# Designing an antibody Fv against a helix-turn-helix regulator

The binder covers a surface of helices and adjoining loops on a helix-turn-helix transcriptional regulator from Eubacteriales. Aromatic and aliphatic side chains there offer nonpolar packing, while histidines, exposed backbone groups and a basic C-terminal tail offer polar partners.

Target sequence: MFSKTIFGERIKELRKSHSLTQQDVAAHLHLTRTQVSDMENGKSTTSIERLYMLTLYFDVSADYLLGLSDEPKRR

Starting design: VH: EVQLQQSGAELVRPGASVKLSCTASGFTIAEKRIHWVKQRPEQGLEWIGRIILAIDSIEYDPSFQGKATITADTSSNTAYLELSSLTSEDTAVYYCTRLPMRISGGDVYWGQGTSVTVSS VL: DIQMTQSPASLSASVGETVTITCRASGNISDFLAWYQQKQGKSPQLLVYNANKLEDGVPSRFSGSGSGTQYSLKINSLQPEDFGSYYCQHFTKKGPYTFGGGTKLEVK

In silico complex, binder last:
Amino acid sequence: MFSKTIFGERIKELRKSHSLTQQDVAAHLHLTRTQVSDMENGKSTTSIERLYMLTLYFDVSADYLLGLSDEPKRR
Amino acid sequence: EVQLQQSGAELVRPGASVKLSCTASGFTIAEKRIHWVKQRPEQGLEWIGRIILAIDSIEYDPSFQGKATITADTSSNTAYLELSSLTSEDTAVYYCTRLPMRISGGDVYWGQGTSVTVSS
Amino acid sequence: DIQMTQSPASLSASVGETVTITCRASGNISDFLAWYQQKQGKSPQLLVYNANKLEDGVPSRFSGSGSGTQYSLKINSLQPEDFGSYYCQHFTKKGPYTFGGGTKLEVK
């Protein structure tokens, strides 16, 4: 079952573990800081295109971000 | 097998520009983080910048802004580094490398390096 | 931006000795640190990732340790093939791939 909370927590953990600000993520993914904050706090999801951008930017699998796997490594 | 094949050695004059290439095999270059690294003779490694072509994300070390331009081309599966207004300080070996943002083993690949010599 | 200070810059040692190379970060890098070996005329090769995890095929005489801002690479019982240059690298933030200044390990 998809969880906005798990999605947001994984994005926040990835961002913080690399010492990035919400603005850093927003700037590189063509998002607003508010959009990043809303995703991280489980208030919203994102488009398939933005999910694609998140996977490439953070270099993690879509399955990890969607909660379908605990393995972050991208194939 | 994953490989990064770099272009051959360059001998160039001061003030000129040079464009180095790095061709990937075994993966789609546009979907990975490709970095460029400079190594002057008998010196350490300097990160120049990186590109993620598929999302048009390019980042440079501040000291290379205006000196270096990183591009890539999906159809040829090749990344490029262009160096402008060459001086003797640009004489170095330049590496392309695939470095993940979060390493989990077996994910690091380096090209063989391209020697650039700037001589007057 | 995080600065990496690697020490020593050069080191002379004999086969069979144990050596330690250190990297200090100007801020917490959360174990996102790698160690590379570079032999003369070759590309750098990954030895250790995430501060203490050994890359496949790397001999067990190599080990990484540390956390926060202080990290070390230890080489037990040096072999002839271990001489060369060593670099640490961090990969966080918007200057994420900063290398230490390197350590040239030479035979005594």
């Amino acid at each position: 079952m998809f969880s906005k909370t798990i999605f947001g927590e994984r994005i926040k953990e990835l961002r913080k573990s690399h010492s990035l600000t919400q603005q850093d993520v927003a700037a590189h993914l063509h998002l607003t800081r508010t959009q990043v904050s809303d995703m991280e706090n489980g208030k919203s999801t994102t488009s398939i295109e933005r999910l694609y951008m998140l996977t490439l930017y953070f270099d993690v699998s879509a399955d990890y971000l969607l909660g379908l796997s605990d393995e972050p490594k991208r194939r | 097998e994953v490989q990064l094949q770099q272009s051959g050695a360059e001998l160039v004059r001061p003030g000129a520009s040079v464009k180095l290439s790095c061709t990937a095999s075994g993966f789609t270059i546009a979907e990975k983080r490709i970095h460029w690294v400079k190594q002057r003779p008998e010196q350490g490694l300097e990160w120049i910048g990186r590109i993620i072509l598929a999302i048009d994300s390019i980042e440079y070390d501040p000291s290379f802004q205006g000196k270096a331009t990183i591009t890539a081309d999906t159809s040829s599966n090749t990344a490029y580094l262009e160096l402008s207004s060459l001086t003797s300080e640009d004489t170095a070996v330049y590496y392309c490398t695939r470095l993940p943002m979060r390493i989990s083993g077996g994910d690091v690949y380096w090209g063989q390096g391209t020697s650039v010599t700037v001589s007057s | 931006d995080i600065q990496m200070t690697q020490s020593p810059a050069s080191l002379s040692a004999s086969v069979g000795e144990t050596v330690t190379i250190t990297c200090r970060a100007s801020g917490n890098i959360s174990d996102f640190l790698a160690w590379y070996q570079q032999k003369q005329g070759k590309s750098p090769q990954l030895l250790v990732y995430n501060a203490n995890k050994l890359e496949d095929g790397v001999p067990s005489r190599f080990s990484g340790s540390g956390s926060g801002t202080q990290y070390s690479l230890k080489i037990n019982s040096l072999q002839p093939e271990d001489f060369g240059s060593y670099y640490c690298q961090h990969f966080t933030k918007k200057g994420p791939y900063t290398f230490g200044g390197g350590t040239k390990l030479e035979v005594k």

All structures and binding effects here are computational predictions, with no experimental measurement behind them. Binder residues are marked heavy or light, and all others belong to the target. Numbering runs sequentially along each chain rather than following an antibody scheme. Each variant is made from, and compared with, the best design so far, called the parent.

1. Heavy R102I with light T92S and K93H is computed to be unfavorable. In the parent, light Lys93 in CDR-L3 forms a backbone-to-backbone hydrogen bond with His18, while heavy Arg102 and light Thr92 only graze the target. The variant cannot be placed reliably, so its contacts offer no explanation, and the starting design stays.

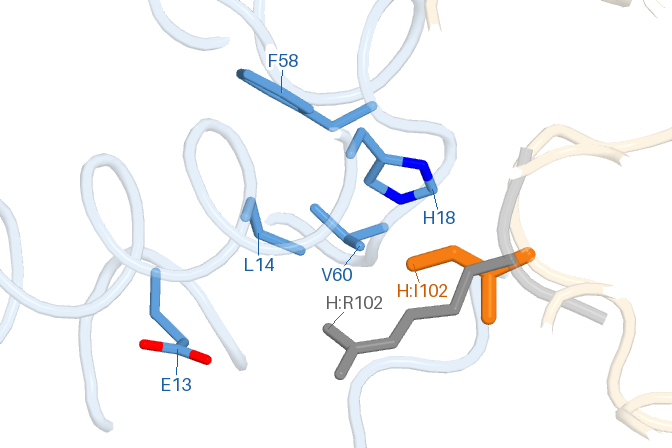
Heavy R102I is shown with the old side chain gray, the new one orange, and target Glu13, Leu14, His18, Phe58 and Val60 blue. In every panel, a dashed line is a polar contact in that particular model; a bond that most other predictions lack is treated as absent in the text.

2. Heavy D107S, in CDR-H3, comes out behind in the prediction. The aspartate forms a salt bridge with Lys73 in the target's tail, whereas the neutral serine finds no lasting partner. Heavy Met101 also leaves His18 and Phe58. New loop contacts with Asp59 and Pro72 apparently do not compensate.

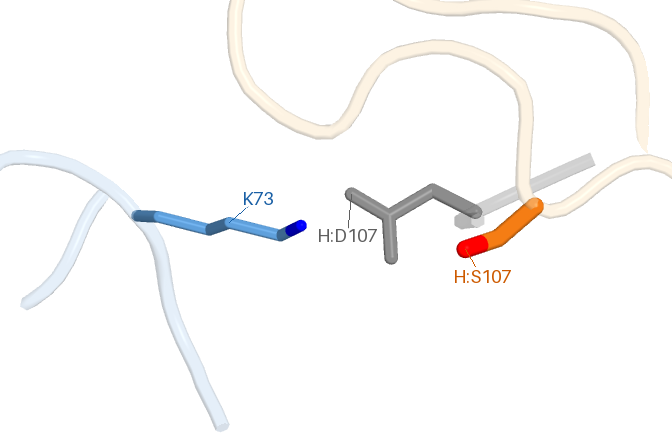
Heavy D107S is shown with target Lys73.

3. Light F32L, in CDR-L1, is predicted to be beneficial, and this variant becomes the parent. Phenylalanine lies against Ser17 and His18; leucine keeps only His18. Elsewhere, heavy Arg102 gains hydrogen bonds to the backbone of Phe58 and Asp59, and heavy Met101 settles against Asp59. The smaller side chain may let CDR-H3 seat better, so look beyond the mutated residue.

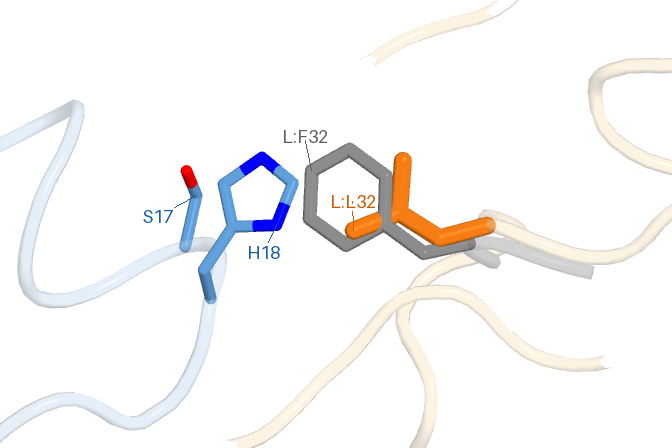
Light F32L is shown beside target Ser17 and His18.

4. Combining heavy K32Y with light S30K and K93L is predicted to be deleterious. Locally the changes look sensible: heavy Tyr32 rests on Arg74 in place of a like-charged lysine, light Lys30 bonds to the Lys16 backbone, and light Leu93 meets His18, Leu20, Tyr57 and Phe58. However, heavy Arg102 and light Phe91 lose hydrogen bonds to His18, as does heavy Ser57 to His28. These losses may outweigh the gains.

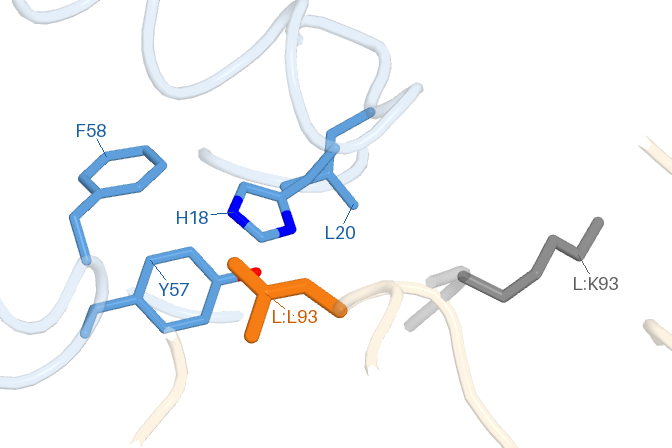
Light K93L is shown with target His18, Leu20, Tyr57 and Phe58, the old binder laid onto the new pose.

5. Heavy A54V, M101K and G105Y together come out far behind in the prediction. The parent's heavy Met101, in CDR-H3, lies against His18, Phe58 and Asp59, while the other two positions are peripheral. Placing a charge against those rings could be costly, but no dependable structure emerges and no mutation is isolated.

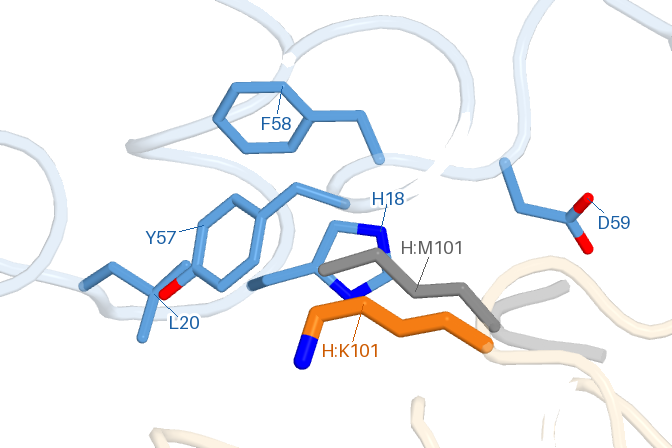
Heavy M101K is shown among target His18, Leu20, Tyr57, Phe58 and Asp59.

6. The variant carrying heavy R102L, light F91N and light K93V is computed to be unfavorable. Heavy Arg102 donates hydrogen bonds to His18 and the backbone of Phe58 and Asp59. A leucine side chain cannot, and it lies against Pro72 and Lys73 instead. Light Asn91 loses that position's backbone bond to His18. Packing by light Val93 against His18 and Tyr57 seems insufficient repayment.

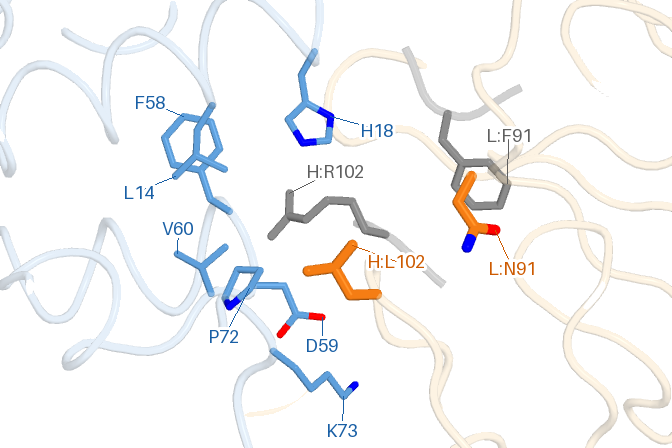
Heavy R102L and light F91N are shown with target residues including His18, Phe58, Asp59, Pro72 and Lys73.

7. Heavy I55T and G105P with light F91R are predicted to be strongly deleterious. In the parent, heavy Ile55 in CDR-H2 covers the hydrophobic patch of Met53, Leu56 and Tyr57, which the smaller, polar threonine probably suits poorly. Proline could also distort CDR-H3, and arginine could disturb the region around His18. Without a trustworthy pose, these remain guesses.

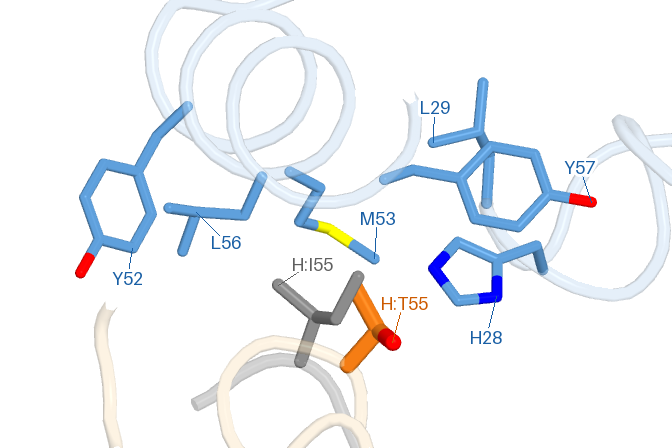
Heavy I55T is shown with target residues including Met53, Leu56 and Tyr57.

8. Light T92W alone comes out behind in the prediction. Threonine only brushes His18 and Ser19, and tryptophan packs against both. Yet despite further gains elsewhere, CDR-H3 loses packing on Asp59 and Lys73, along with the heavy Arg102 bond to His18. The bulky ring may improve its own contacts by displacing the neighboring loop.

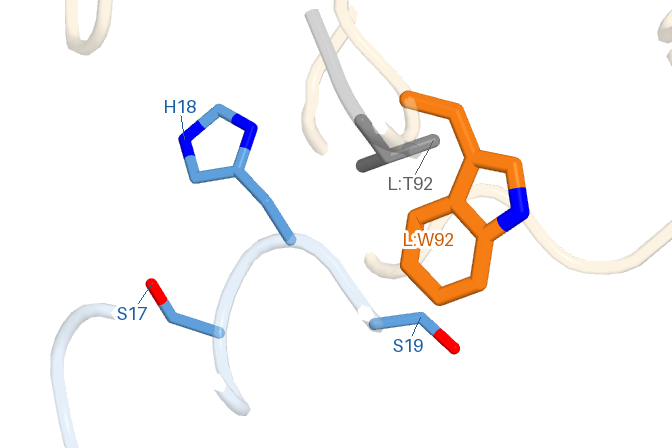
Light T92W is shown beside target Ser17, His18 and Ser19.

9. Heavy R33F, in CDR-H1, is computed to be unfavorable. Arginine hydrogen-bonds to the Tyr57 backbone and leans on Asp59; phenylalanine touches Tyr57 but has no side-chain donor. Heavy Lys32 gains a salt bridge with Asp59, but heavy Met101 loses its hold there. The arginine's polar anchor appears to be worth more than aromatic packing.

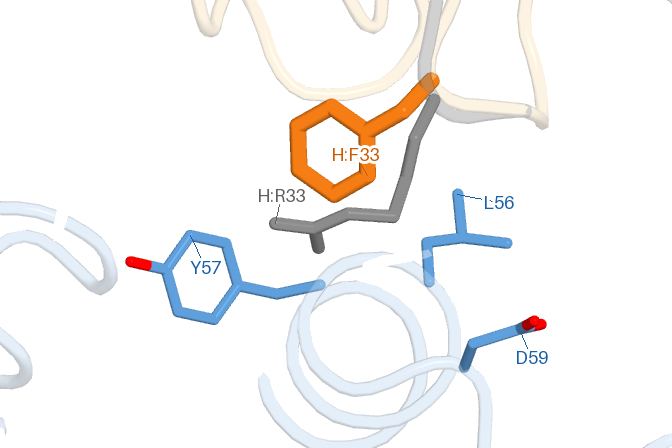
Heavy R33F is shown with target Leu56, Tyr57 and Asp59.

10. With heavy E59T, heavy P100H and light T92Y, the design falls far behind in the prediction. All three original residues make only marginal contact, and the variant has no reliable placement, so contacts do not explain the result. Heavy Pro100 may help shape CDR-H3.

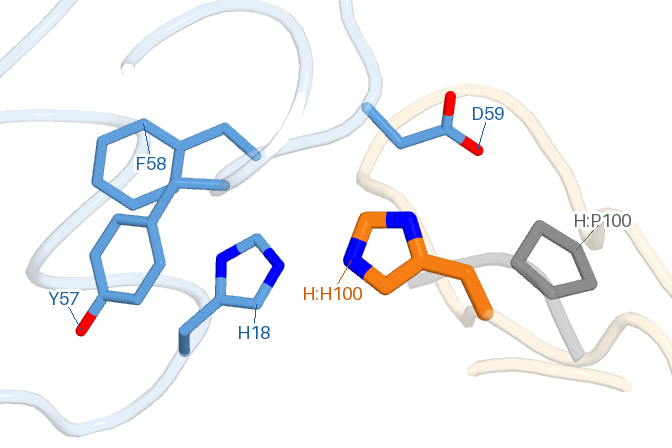
Heavy P100H is shown near target His18, Tyr57, Phe58 and Asp59.

11. Heavy I55N, S57L and I58M, all in CDR-H2, are computed to be highly unfavorable. Asparagine puts a polar amide where heavy Ile55 covers Met53, Leu56 and Tyr57, and leucine lacks the hydroxyl of heavy Ser57, which bonds to His28. No credible complex results. As in variant 7, losing the isoleucine is a plausible but unproven cause.

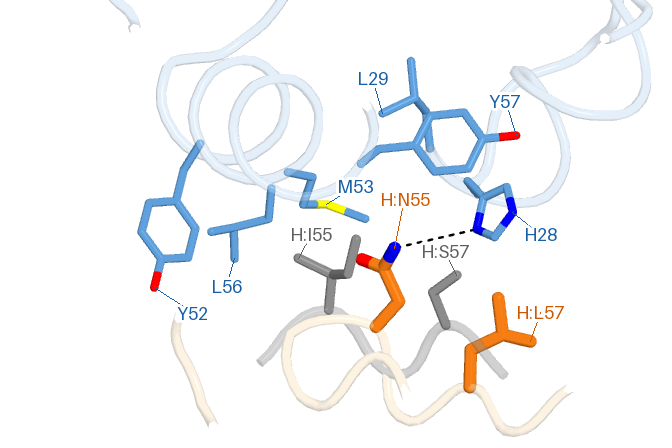
Heavy I55N and S57L are shown with target residues including His28, Met53, Leu56 and Tyr57.

12. Heavy D56E, I58P and R102M are predicted to be severely deleterious. The first two positions sit at the rim, near His30 and His28 respectively. Methionine cannot reproduce the hydrogen bonds of heavy Arg102, and proline may strain CDR-H2, but the pose is too uncertain to say more.

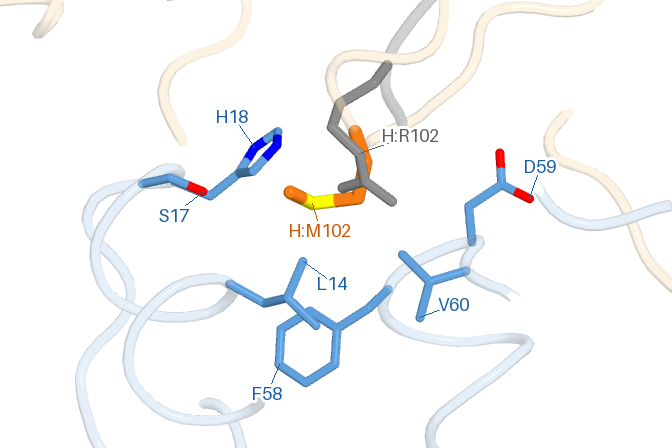
Heavy R102M is shown with target residues including His18, Phe58 and Asp59.

13. Heavy K32Y and I103Y with light K93L come out ahead in the prediction, joining light F32L in the parent. Heavy Tyr32 replaces a likely charge repulsion with packing on Arg74. Heavy Tyr103 reaches Val60 and Pro72, where isoleucine has no stable contact. Light Leu93 keeps a backbone bond to His18 and nestles among His18, Leu20, Tyr57 and Phe58, while heavy Arg102 gains a salt bridge with Glu13. Variant 4 shares two of these mutations, so the difference lies in adding heavy I103Y, omitting light S30K, or both.

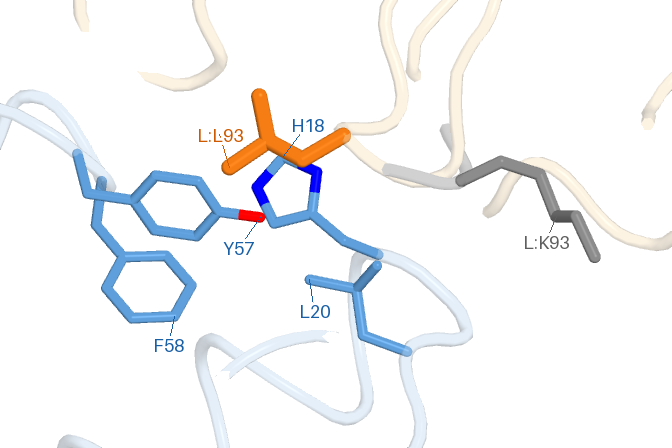
Light K93L is shown among target His18, Leu20, Tyr57 and Phe58, with the old binder superimposed on the new pose.

14. Heavy I52L, S57K and R102K are computed to be favorable, and all three are carried forward. In CDR-H2, glancing contacts become firm: heavy Leu52 packs against Leu56, and heavy Lys57 reaches His28 with a hydrogen bond. Heavy Lys102 preserves the positive charge and the Glu13 salt bridge. Nearby, heavy Met101 regains Phe58 and heavy Tyr103 adds Leu14. A closer overall fit is likely, though no single mutation can take the credit.

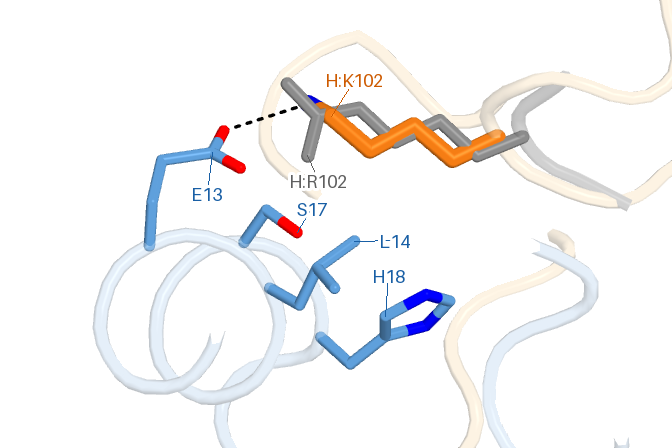
Heavy R102K is shown with target Glu13, Leu14, Ser17 and His18.

15. Heavy R33T and S104T with light L93M are predicted to be deleterious, so the parent stands. Light Met93 largely reproduces the leucine's contacts, and heavy Thr104 gains a hydrogen bond to Asp59. The short heavy Thr33, however, loses Tyr57 entirely. That is the likeliest cost, consistent with variant 9.

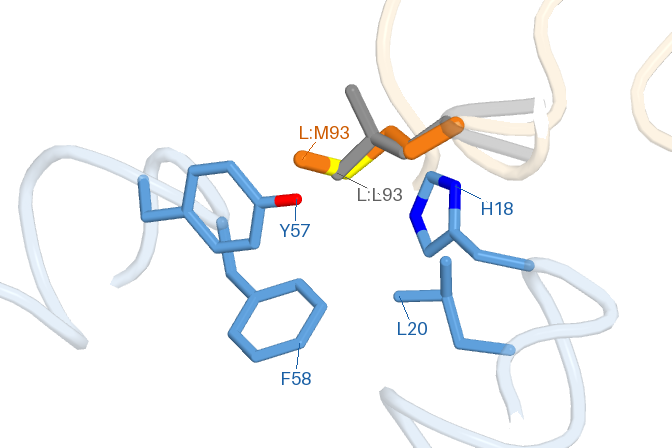
Light L93M is shown among target His18, Leu20, Tyr57 and Phe58.

The best design overall is variant 14, which comes out far ahead of the start in the prediction and has a confidently modelled interface. It carries heavy K32Y, I52L, S57K, R102K and I103Y, plus light F32L and K93L.

Final design: VH: EVQLQQSGAELVRPGASVKLSCTASGFTIAEYRIHWVKQRPEQGLEWIGRILLAIDKIEYDPSFQGKATITADTSSNTAYLELSSLTSEDTAVYYCTRLPMKYSGGDVYWGQGTSVTVSS VL: DIQMTQSPASLSASVGETVTITCRASGNISDLLAWYQQKQGKSPQLLVYNANKLEDGVPSRFSGSGSGTQYSLKINSLQPEDFGSYYCQHFTLKGPYTFGGGTKLEVK

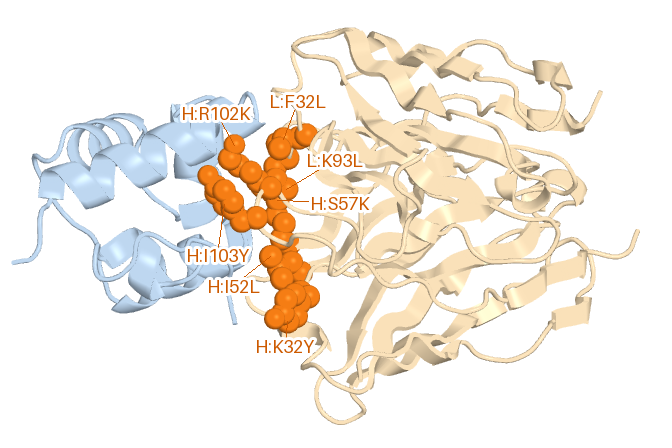
The final complex is shown with the target pale blue, the binder pale orange, and side chains that differ from the start as orange spheres.

Against this target, the predictions favor nonpolar side chains at the center: heavy Leu52 and Ile55 over the Met53, Leu56 and Tyr57 patch, heavy Met101 and light Leu93 against Phe58, and a modestly sized light Leu32 beside His18. Heavy Tyr32 and Tyr103 extend the packing to Arg74 and Pro72 in the tail.

Around that center they favor polar anchors: heavy Arg33 to the Tyr57 backbone, heavy Asp107 to Lys73, a positive charge at heavy position 102 for Glu13, and a long donor at heavy position 57 for His28. Single mutations support light Leu32, heavy Arg33 and heavy Asp107; the other choices rest on combined changes.

The predictions disfavor removing those anchors, placing a bulky ring at light position 92 and, less certainly, putting polar or charged side chains at heavy positions 55 and 101. Added local contact appears to help only when the neighboring loops can still sit well on the target.